# Variants of a nanobody against a DUF4406 protein

The target is a DUF4406 domain-containing protein from Pseudomonadota.

Target sequence: MIHLYISGPMTGLPDFNRPAFHQAAAELRAAGYQVTNPAEKDTPTEAPWIEHMRADVKAMMDCDGVALLDGWSASRGANIEVHLAHGLGLPVHGVFVWRCGLVHLPTQPIMEG

Starting nanobody, numbered sequentially along the chain: EVQLVESGGGLVQPGGSLTLSCAASGSTSIFYLMAWYRQAPGKKRELVAGINLNLKAGYMDSVKGRFTISRDNAKNSVYLQMNSLRAEDTAVYYCAALKSPLGSSEFDYWGQGTLVTVSS

Computed backbone of the complex, before any changes:
Amino acid sequence: MIHLYISGPMTGLPDFNRPAFHQAAAELRAAGYQVTNPAEKDTPTEAPWIEHMRADVKAMMDCDGVALLDGWSASRGANIEVHLAHGLGLPVHGVFVWRCGLVHLPTQPIMEG
Amino acid sequence: EVQLVESGGGLVQPGGSLTLSCAASGSTSIFYLMAWYRQAPGKKRELVAGINLNLKAGYMDSVKGRFTISRDNAKNSVYLQMNSLRAEDTAVYYCAALKSPLGSSEFDYWGQGTLVTVSS
């Protein structure tokens, strides 16, 4: 089962954009993906931004790919996640692309990789 | 070196049809994913339809049932058949292509766009 991490903007949006994260998670789970949704994490709401960011990056490291919400490029946290995913060779695509089953992941990692 | 060139845009009446075409030159490889995006004035660019190597297609909800994406791997081309056009379909339509899913956050190649205007 392909495991996706949802990345997108939270700060400065109504309700920290939680409705968009939850809707994307529901759509991706219905499409057959395992989903890590950072809007569902256990980190206390009052924790510093960096503690949230560290928890998010740790969770992303267990995923096979990144699903992007609209507006991600204006988000400091999402840009960090996309930059790291890109450097690690994790596929990064919009939620639509994943939901429609248009991504095929390699089954065998390169040993030197 | 790789160039995507769209064609087929124009002015149509509501309820009309158009076929958009996009030809790739300068590539000997079949693209992993090809797609059509559109951008209306003052709006964000949005994915309309995509099609992968195995000819599996996906559509945004508002065009599902009206638009059909197809590709011809021998010609390195992608097509968008647009039927039952509405005023909200008015936009510049862009062809996009992706060589590999790994390490990519965006499509690798983009066309210059073709304008579709739906107006009475």

All structures and binding outcomes here are computed predictions, with no measured affinities behind them.

## 1. S104T

The binder's Ser104, in CDR3, grazes target His86 and Val92. Does S104T make a worse binder than the starting design, the first reference?

Prediction: No, it binds about the same. Thr104 only brushes His86, so its extra methyl group seems to add little. The reference stays.

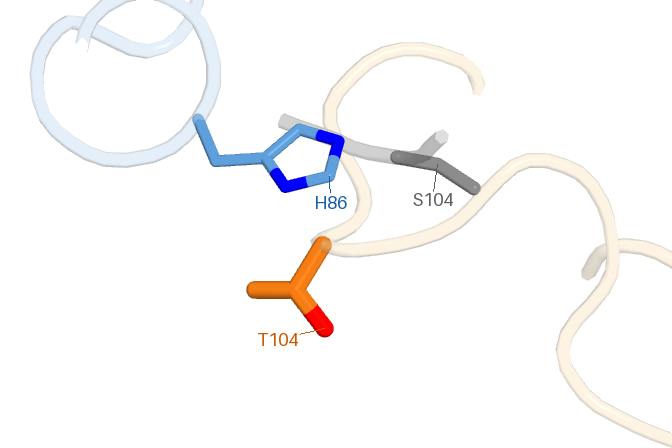
S104T beside target His86, with the old side chain gray, the new one orange and target residues blue. Here and below, any dashes link polar atoms that lie close in one sampled model; some don't hold up in repeat predictions, and the text doesn't count them.

## 2. L53N

The binder's Leu53, in CDR2, has no lasting target contact. True or false: with L53N, the nanobody no longer binds as well as the reference.

Prediction: False; it binds better. Asn53 hydrogen-bonds to target His104, which leucine's side chain cannot do, and this probably explains the gain. L53N is kept.

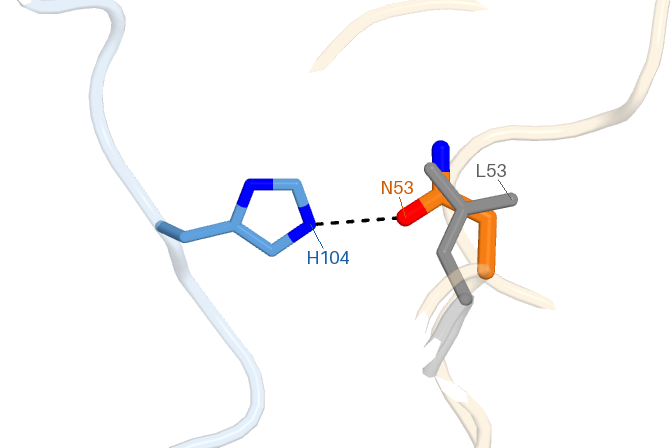
L53N beside target His104.

## 3. N54R

The binder's Asn54, in CDR2, lightly touches target His104. Does N54R leave binding intact?

Prediction: Yes, essentially untouched. Arg54 lies against His104 and hydrogen-bonds to it, but the cost of ordering a long side chain may offset those contacts. The reference is unchanged.

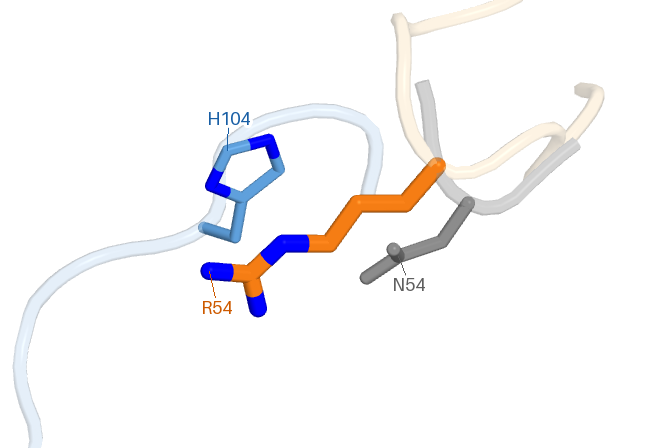
N54R beside target His104.

## 4. G50Y+E106R

In the binder, CDR2's Gly50 grazes target Leu102, while CDR3's Glu106 has no consistent partner. Is G50Y+E106R a worse binder than the reference?

Prediction: Yes, it binds far worse, and no reliable bound structure emerges. Tyrosine may crowd the target around Leu102, but its effect cannot be separated from the charge reversal. Neither mutation is kept.

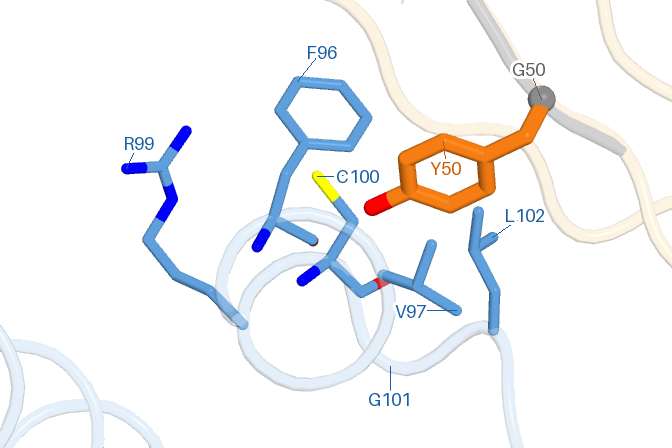
G50Y laid onto the earlier design's pose, near target Phe96, Val97 and Leu102.

## 5. N52L

The binder's Asn52, in CDR2, hydrogen-bonds to the backbone of target Leu102. True or false: with N52L, binding falls short of the reference.

Prediction: True, it binds far less well, with no dependable placement on the target. Leucine is similar in size but lacks the amide, which suggests that the hydrogen bond matters. Asn52 stays.

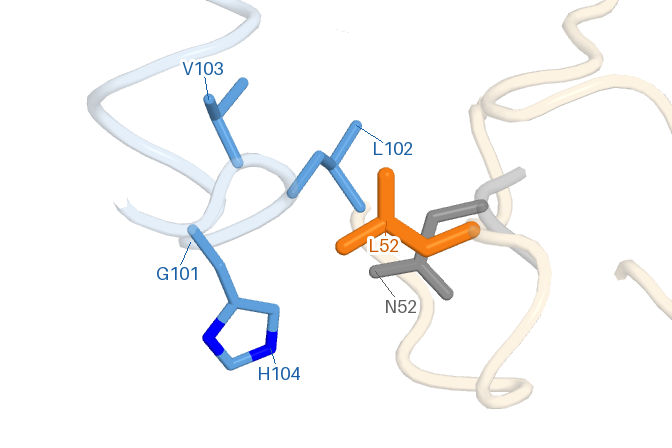
N52L beside target Gly101, Leu102, Val103 and His104.

## 6. N54R+S105A

The binder's Asn54 brushes target His104. Its Ser105, in CDR3, rests against target Val92 and makes a backbone hydrogen bond to target His86. Does N54R+S105A leave binding intact?

Prediction: Yes, and it improves it. Arg54 leans on His104, while Ala105 settles against target Leu68 and Trp72. Since N54R alone changes little, the gain probably depends on alanine, whose methyl group suits these hydrophobic neighbours. Both mutations join the reference.

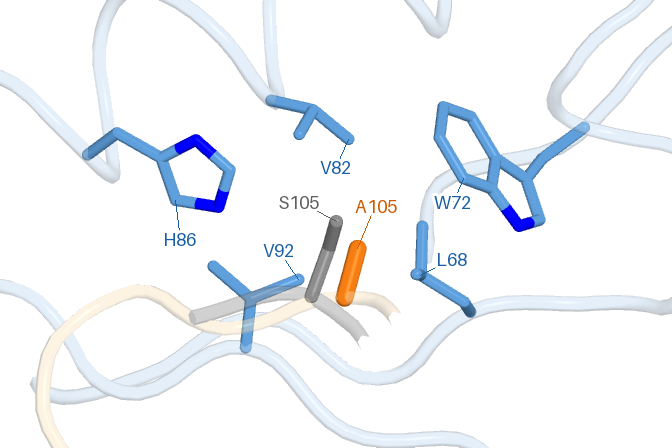
S105A among target Leu68, Trp72, Val82, His86 and Val92.

## 7. N52T+A105S

The binder's Asn52 bonds to the backbone of target Leu102, and its Ala105 contacts target Leu68 and Trp72. Is the nanobody a worse binder after N52T+A105S?

Prediction: Yes, far worse, and its position on the target is uncertain. Threonine may be too short to replace the amide, and serine is more polar than alanine. Earlier references accommodate Ser105, which casts suspicion on N52T without isolating it. Both are dropped.

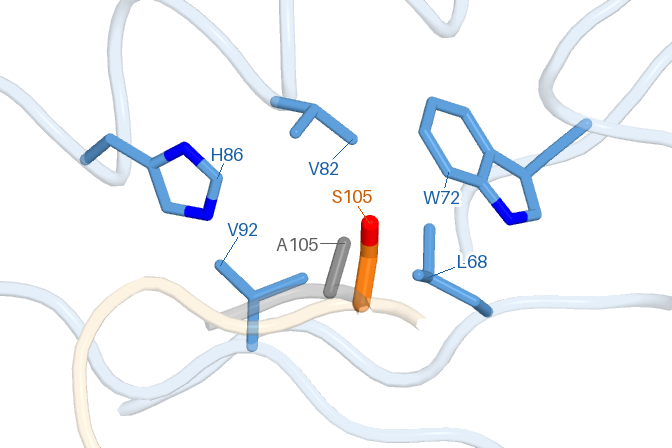
A105S among target Leu68, Trp72, Val82, His86 and Val92.

## 8. P101A

The binder's Pro101, in CDR3, skims target Pro91 and His93. True or false: with P101A, the nanobody no longer matches the reference in binding.

Prediction: False; it binds better now. Ala101 makes a backbone hydrogen bond to His93. Removing proline's ring frees a backbone NH and relaxes the loop's geometry, either of which could allow this bond. P101A carries forward.

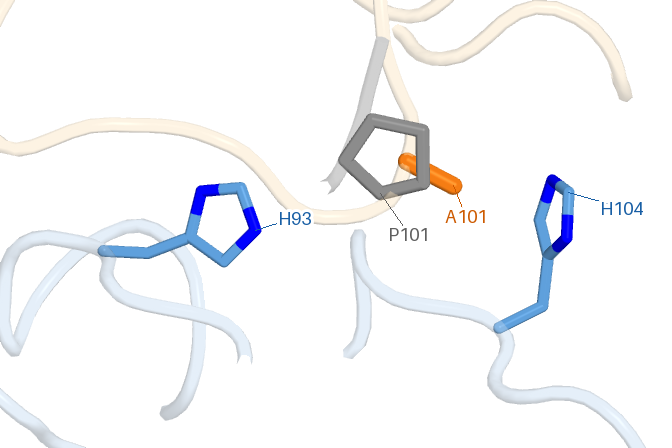
P101A beside target His93 and His104.

## 9. S104G

The binder's Ser104 now shares a backbone-to-backbone hydrogen bond with target Val92. Does S104G leave binding intact?

Prediction: Yes, and binding improves. Gly104 keeps that bond, and the backbone of binder Ala105 also pairs with Val92. Glycine's flexibility plausibly helps the loop fit along this target strand. S104G is kept.

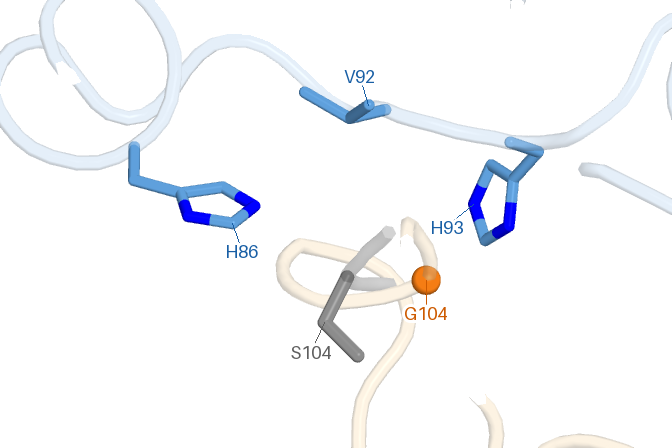
S104G beside target His86, Val92 and His93.

## 10. G58R

The binder's Gly58, in CDR2, lightly touches target Phe96, Cys100 and Leu102. Does G58R make a worse binder than the reference?

Prediction: Yes, it binds far worse, and no convincing complex forms. The surfaces probably approach too closely here to admit a long, charged side chain. Gly58 stays.

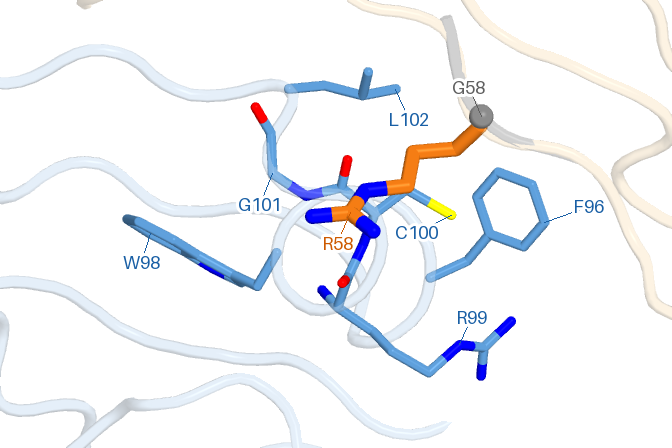
G58R laid onto the earlier design's pose, near target Phe96, Cys100 and Leu102.

## 11. A105F

The binder's Ala105 sits against target Trp72 and pairs with the backbone of target Val92. True or false: with A105F, the nanobody no longer binds as well as the reference.

Prediction: True, it binds much less well. Phe105 meets target Val82 and His86 instead. Binder Gly104 loses its bond to Val92, and binder Asn52 its packing against target Leu102, suggesting that the bulky ring displaces the nanobody. Ala105 stays.

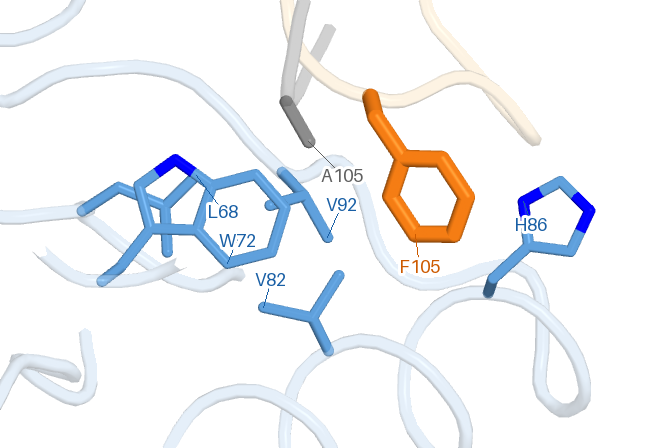
A105F among target Leu68, Trp72, Val82, His86 and Val92.

## 12. R54S+L102T

The binder's Arg54 rests on target His104, and its own Leu102, in CDR3, on target Pro91. Does R54S+L102T leave binding intact?

Prediction: No, it impairs binding. Ser54 hydrogen-bonds to His104, but Thr102 only grazes target Gly89, and binder Asn52 stops packing against target Leu102. Losing the hydrophobic contact with Pro91 may contribute, though neither mutation is tested alone. Neither is kept.

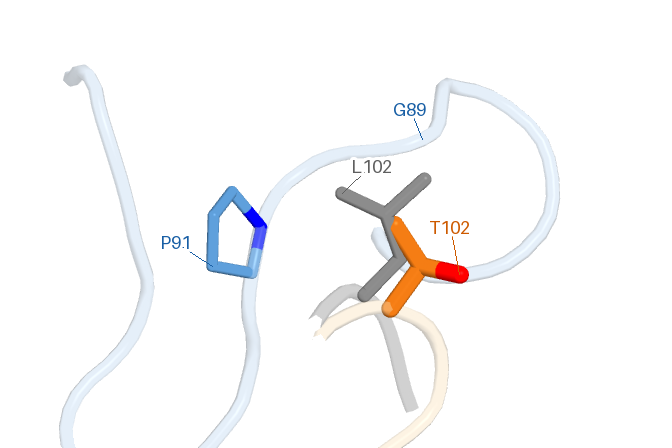
L102T beside target Gly89 and Pro91.

## 13. N52Q

The binder's Asn52 both nestles against target Leu102 and bonds to its backbone. Is N52Q a worse binder than the reference?

Prediction: Yes, far worse. Gln52 merely brushes target Leu102, Val103 and His104. Binder Tyr32 and Asn53 lose contacts with His104, as does binder Leu33 with target Val97. New contacts, including a salt bridge from binder Lys44 to target Asp70, do not compensate. The extra methylene seems to misplace the amide and shift the interface. Asn52 stays.

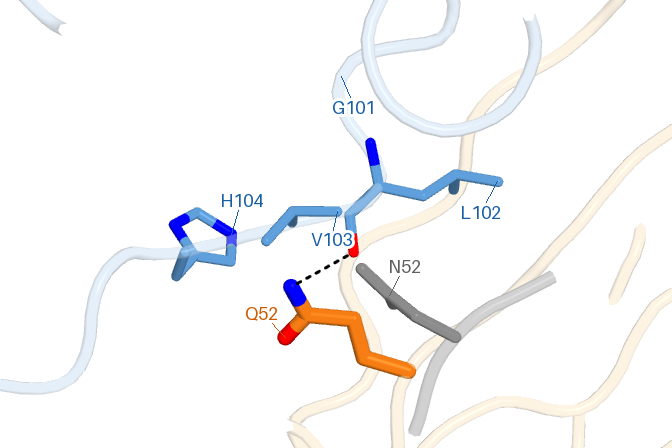
N52Q beside target Gly101, Leu102, Val103 and His104.

## 14. G58Q

The binder's Gly58 skims target Phe96, Cys100 and Leu102. True or false: with G58Q, binding falls below that of the reference.

Prediction: True, by a wide margin, and the bound arrangement is unresolved. Glutamine is neutral, so bulk explains the results here better than arginine's charge does. The mutation is dropped.

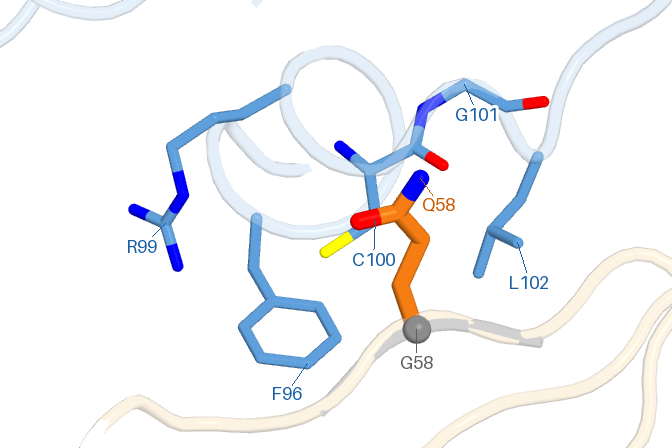
G58Q laid onto the earlier design's pose, near target Phe96, Cys100 and Leu102.

## 15. G103Y

The binder's Gly103, in CDR3, grazes target His86 and Val92. Does G103Y leave binding intact?

Prediction: Yes, and it improves it. Tyr103 lies against His86, and binder Leu102 gains a backbone bond with Val92 as binder Ala105 loses its own. The aromatic ring probably helps by covering helix surface that glycine cannot reach. G103Y joins the reference.

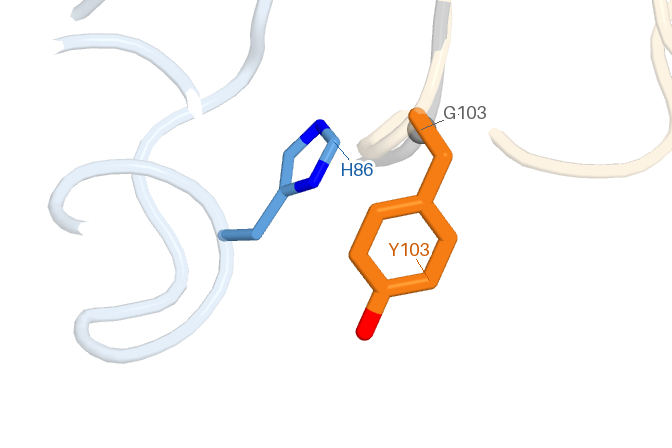
G103Y beside target His86.

## 16. G58L

The binder's Gly58 has only glancing contact with target Phe96, Cys100 and Leu102, all hydrophobic. Is the nanobody a worse binder after G58L?

Prediction: Yes, far worse, with no trustworthy binding geometry. Charged, polar and hydrophobic replacements all fare alike, which points to a lack of room. Gly58 stays.

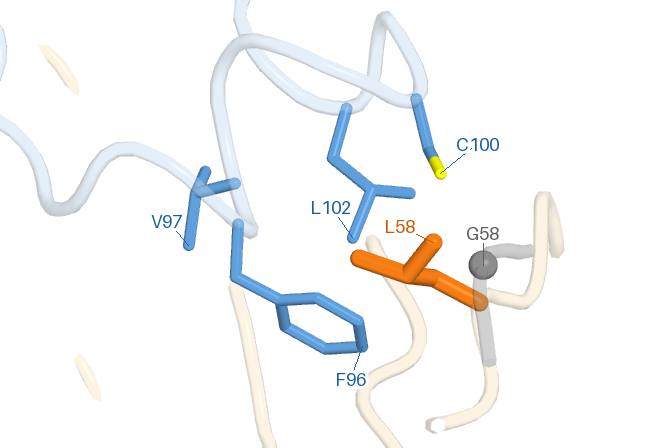
G58L beside target Phe96, Val97, Cys100 and Leu102.

## 17. Y59I+G104L

The binder's Tyr59, in CDR2, brushes target Phe96 and Cys100, and its Gly104 pairs with the backbone of target Val92. True or false: with Y59I+G104L, the nanobody no longer binds as well as the reference.

Prediction: True, it binds far less well. Ile59 keeps the same light contacts, but Leu104 only grazes Val92. Binder Ala101 loses its bond to target His93, and binder Leu102 its hold on target Pro91 and Val92. These losses suggest that leucine distorts CDR3, although Y59I may contribute. Neither is kept.

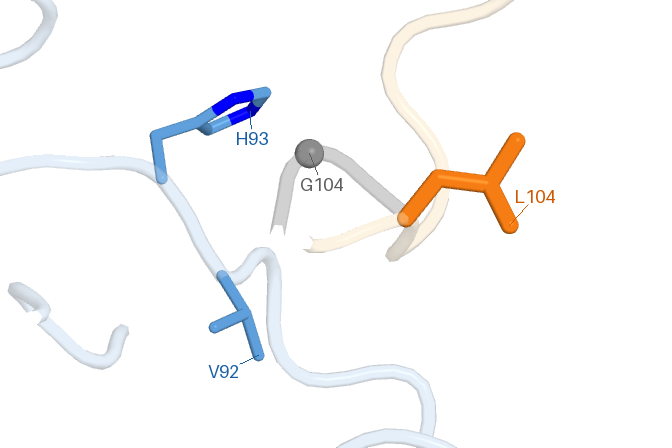
G104L beside target Val92 and His93.

## What this target wants from a binder

The best design is variant 15, which carries L53N+N54R+P101A+G103Y+S104G+S105A. It is predicted to bind far better than the start, with a confidently modelled interface.

Its sequence: EVQLVESGGGLVQPGGSLTLSCAASGSTSIFYLMAWYRQAPGKKRELVAGINNRLKAGYMDSVKGRFTISRDNAKNSVYLQMNSLRAEDTAVYYCAALKSALYGAEFDYWGQGTLVTVSS

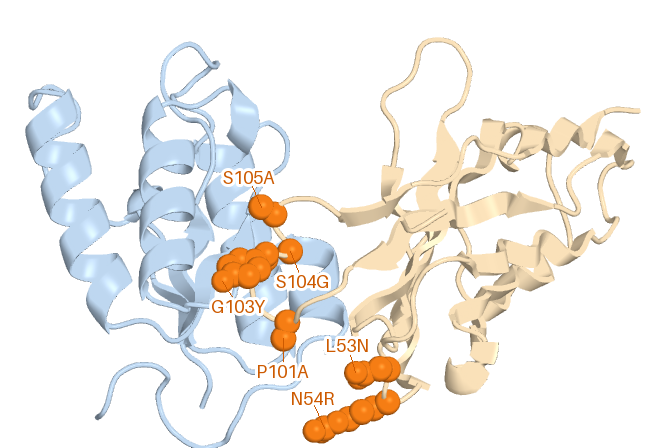
The final complex, with the target pale blue, the binder pale orange and side chains that differ from the start as orange spheres.

At the target loop spanning Gly101 to His104, the predictions favor precisely placed amides: binder Asn52 for the backbone of target Leu102, and binder Asn53 for target His104. Binder position 54 accepts asparagine or arginine. The binder's Tyr32, Leu33, Leu47 and Lys56 add packing against this loop and the adjoining helix, though no variant tests them.

Along the target strand at Val92 and His93, they favor a CDR3 free to make backbone hydrogen bonds, with small residues at binder Ala101 and Gly104. Around these, the binder's hydrophobic Leu102 covers target Pro91, its aromatic Tyr103 meets target His86, and its compact Ala105 fits against target Trp72.

The predictions argue against replacing binder Asn52, even with glutamine, against proline at 101, and against bulk at 58 or 105. Large side chains at binder positions 50 and 104 also look unfavorable, although that evidence comes only from paired mutations.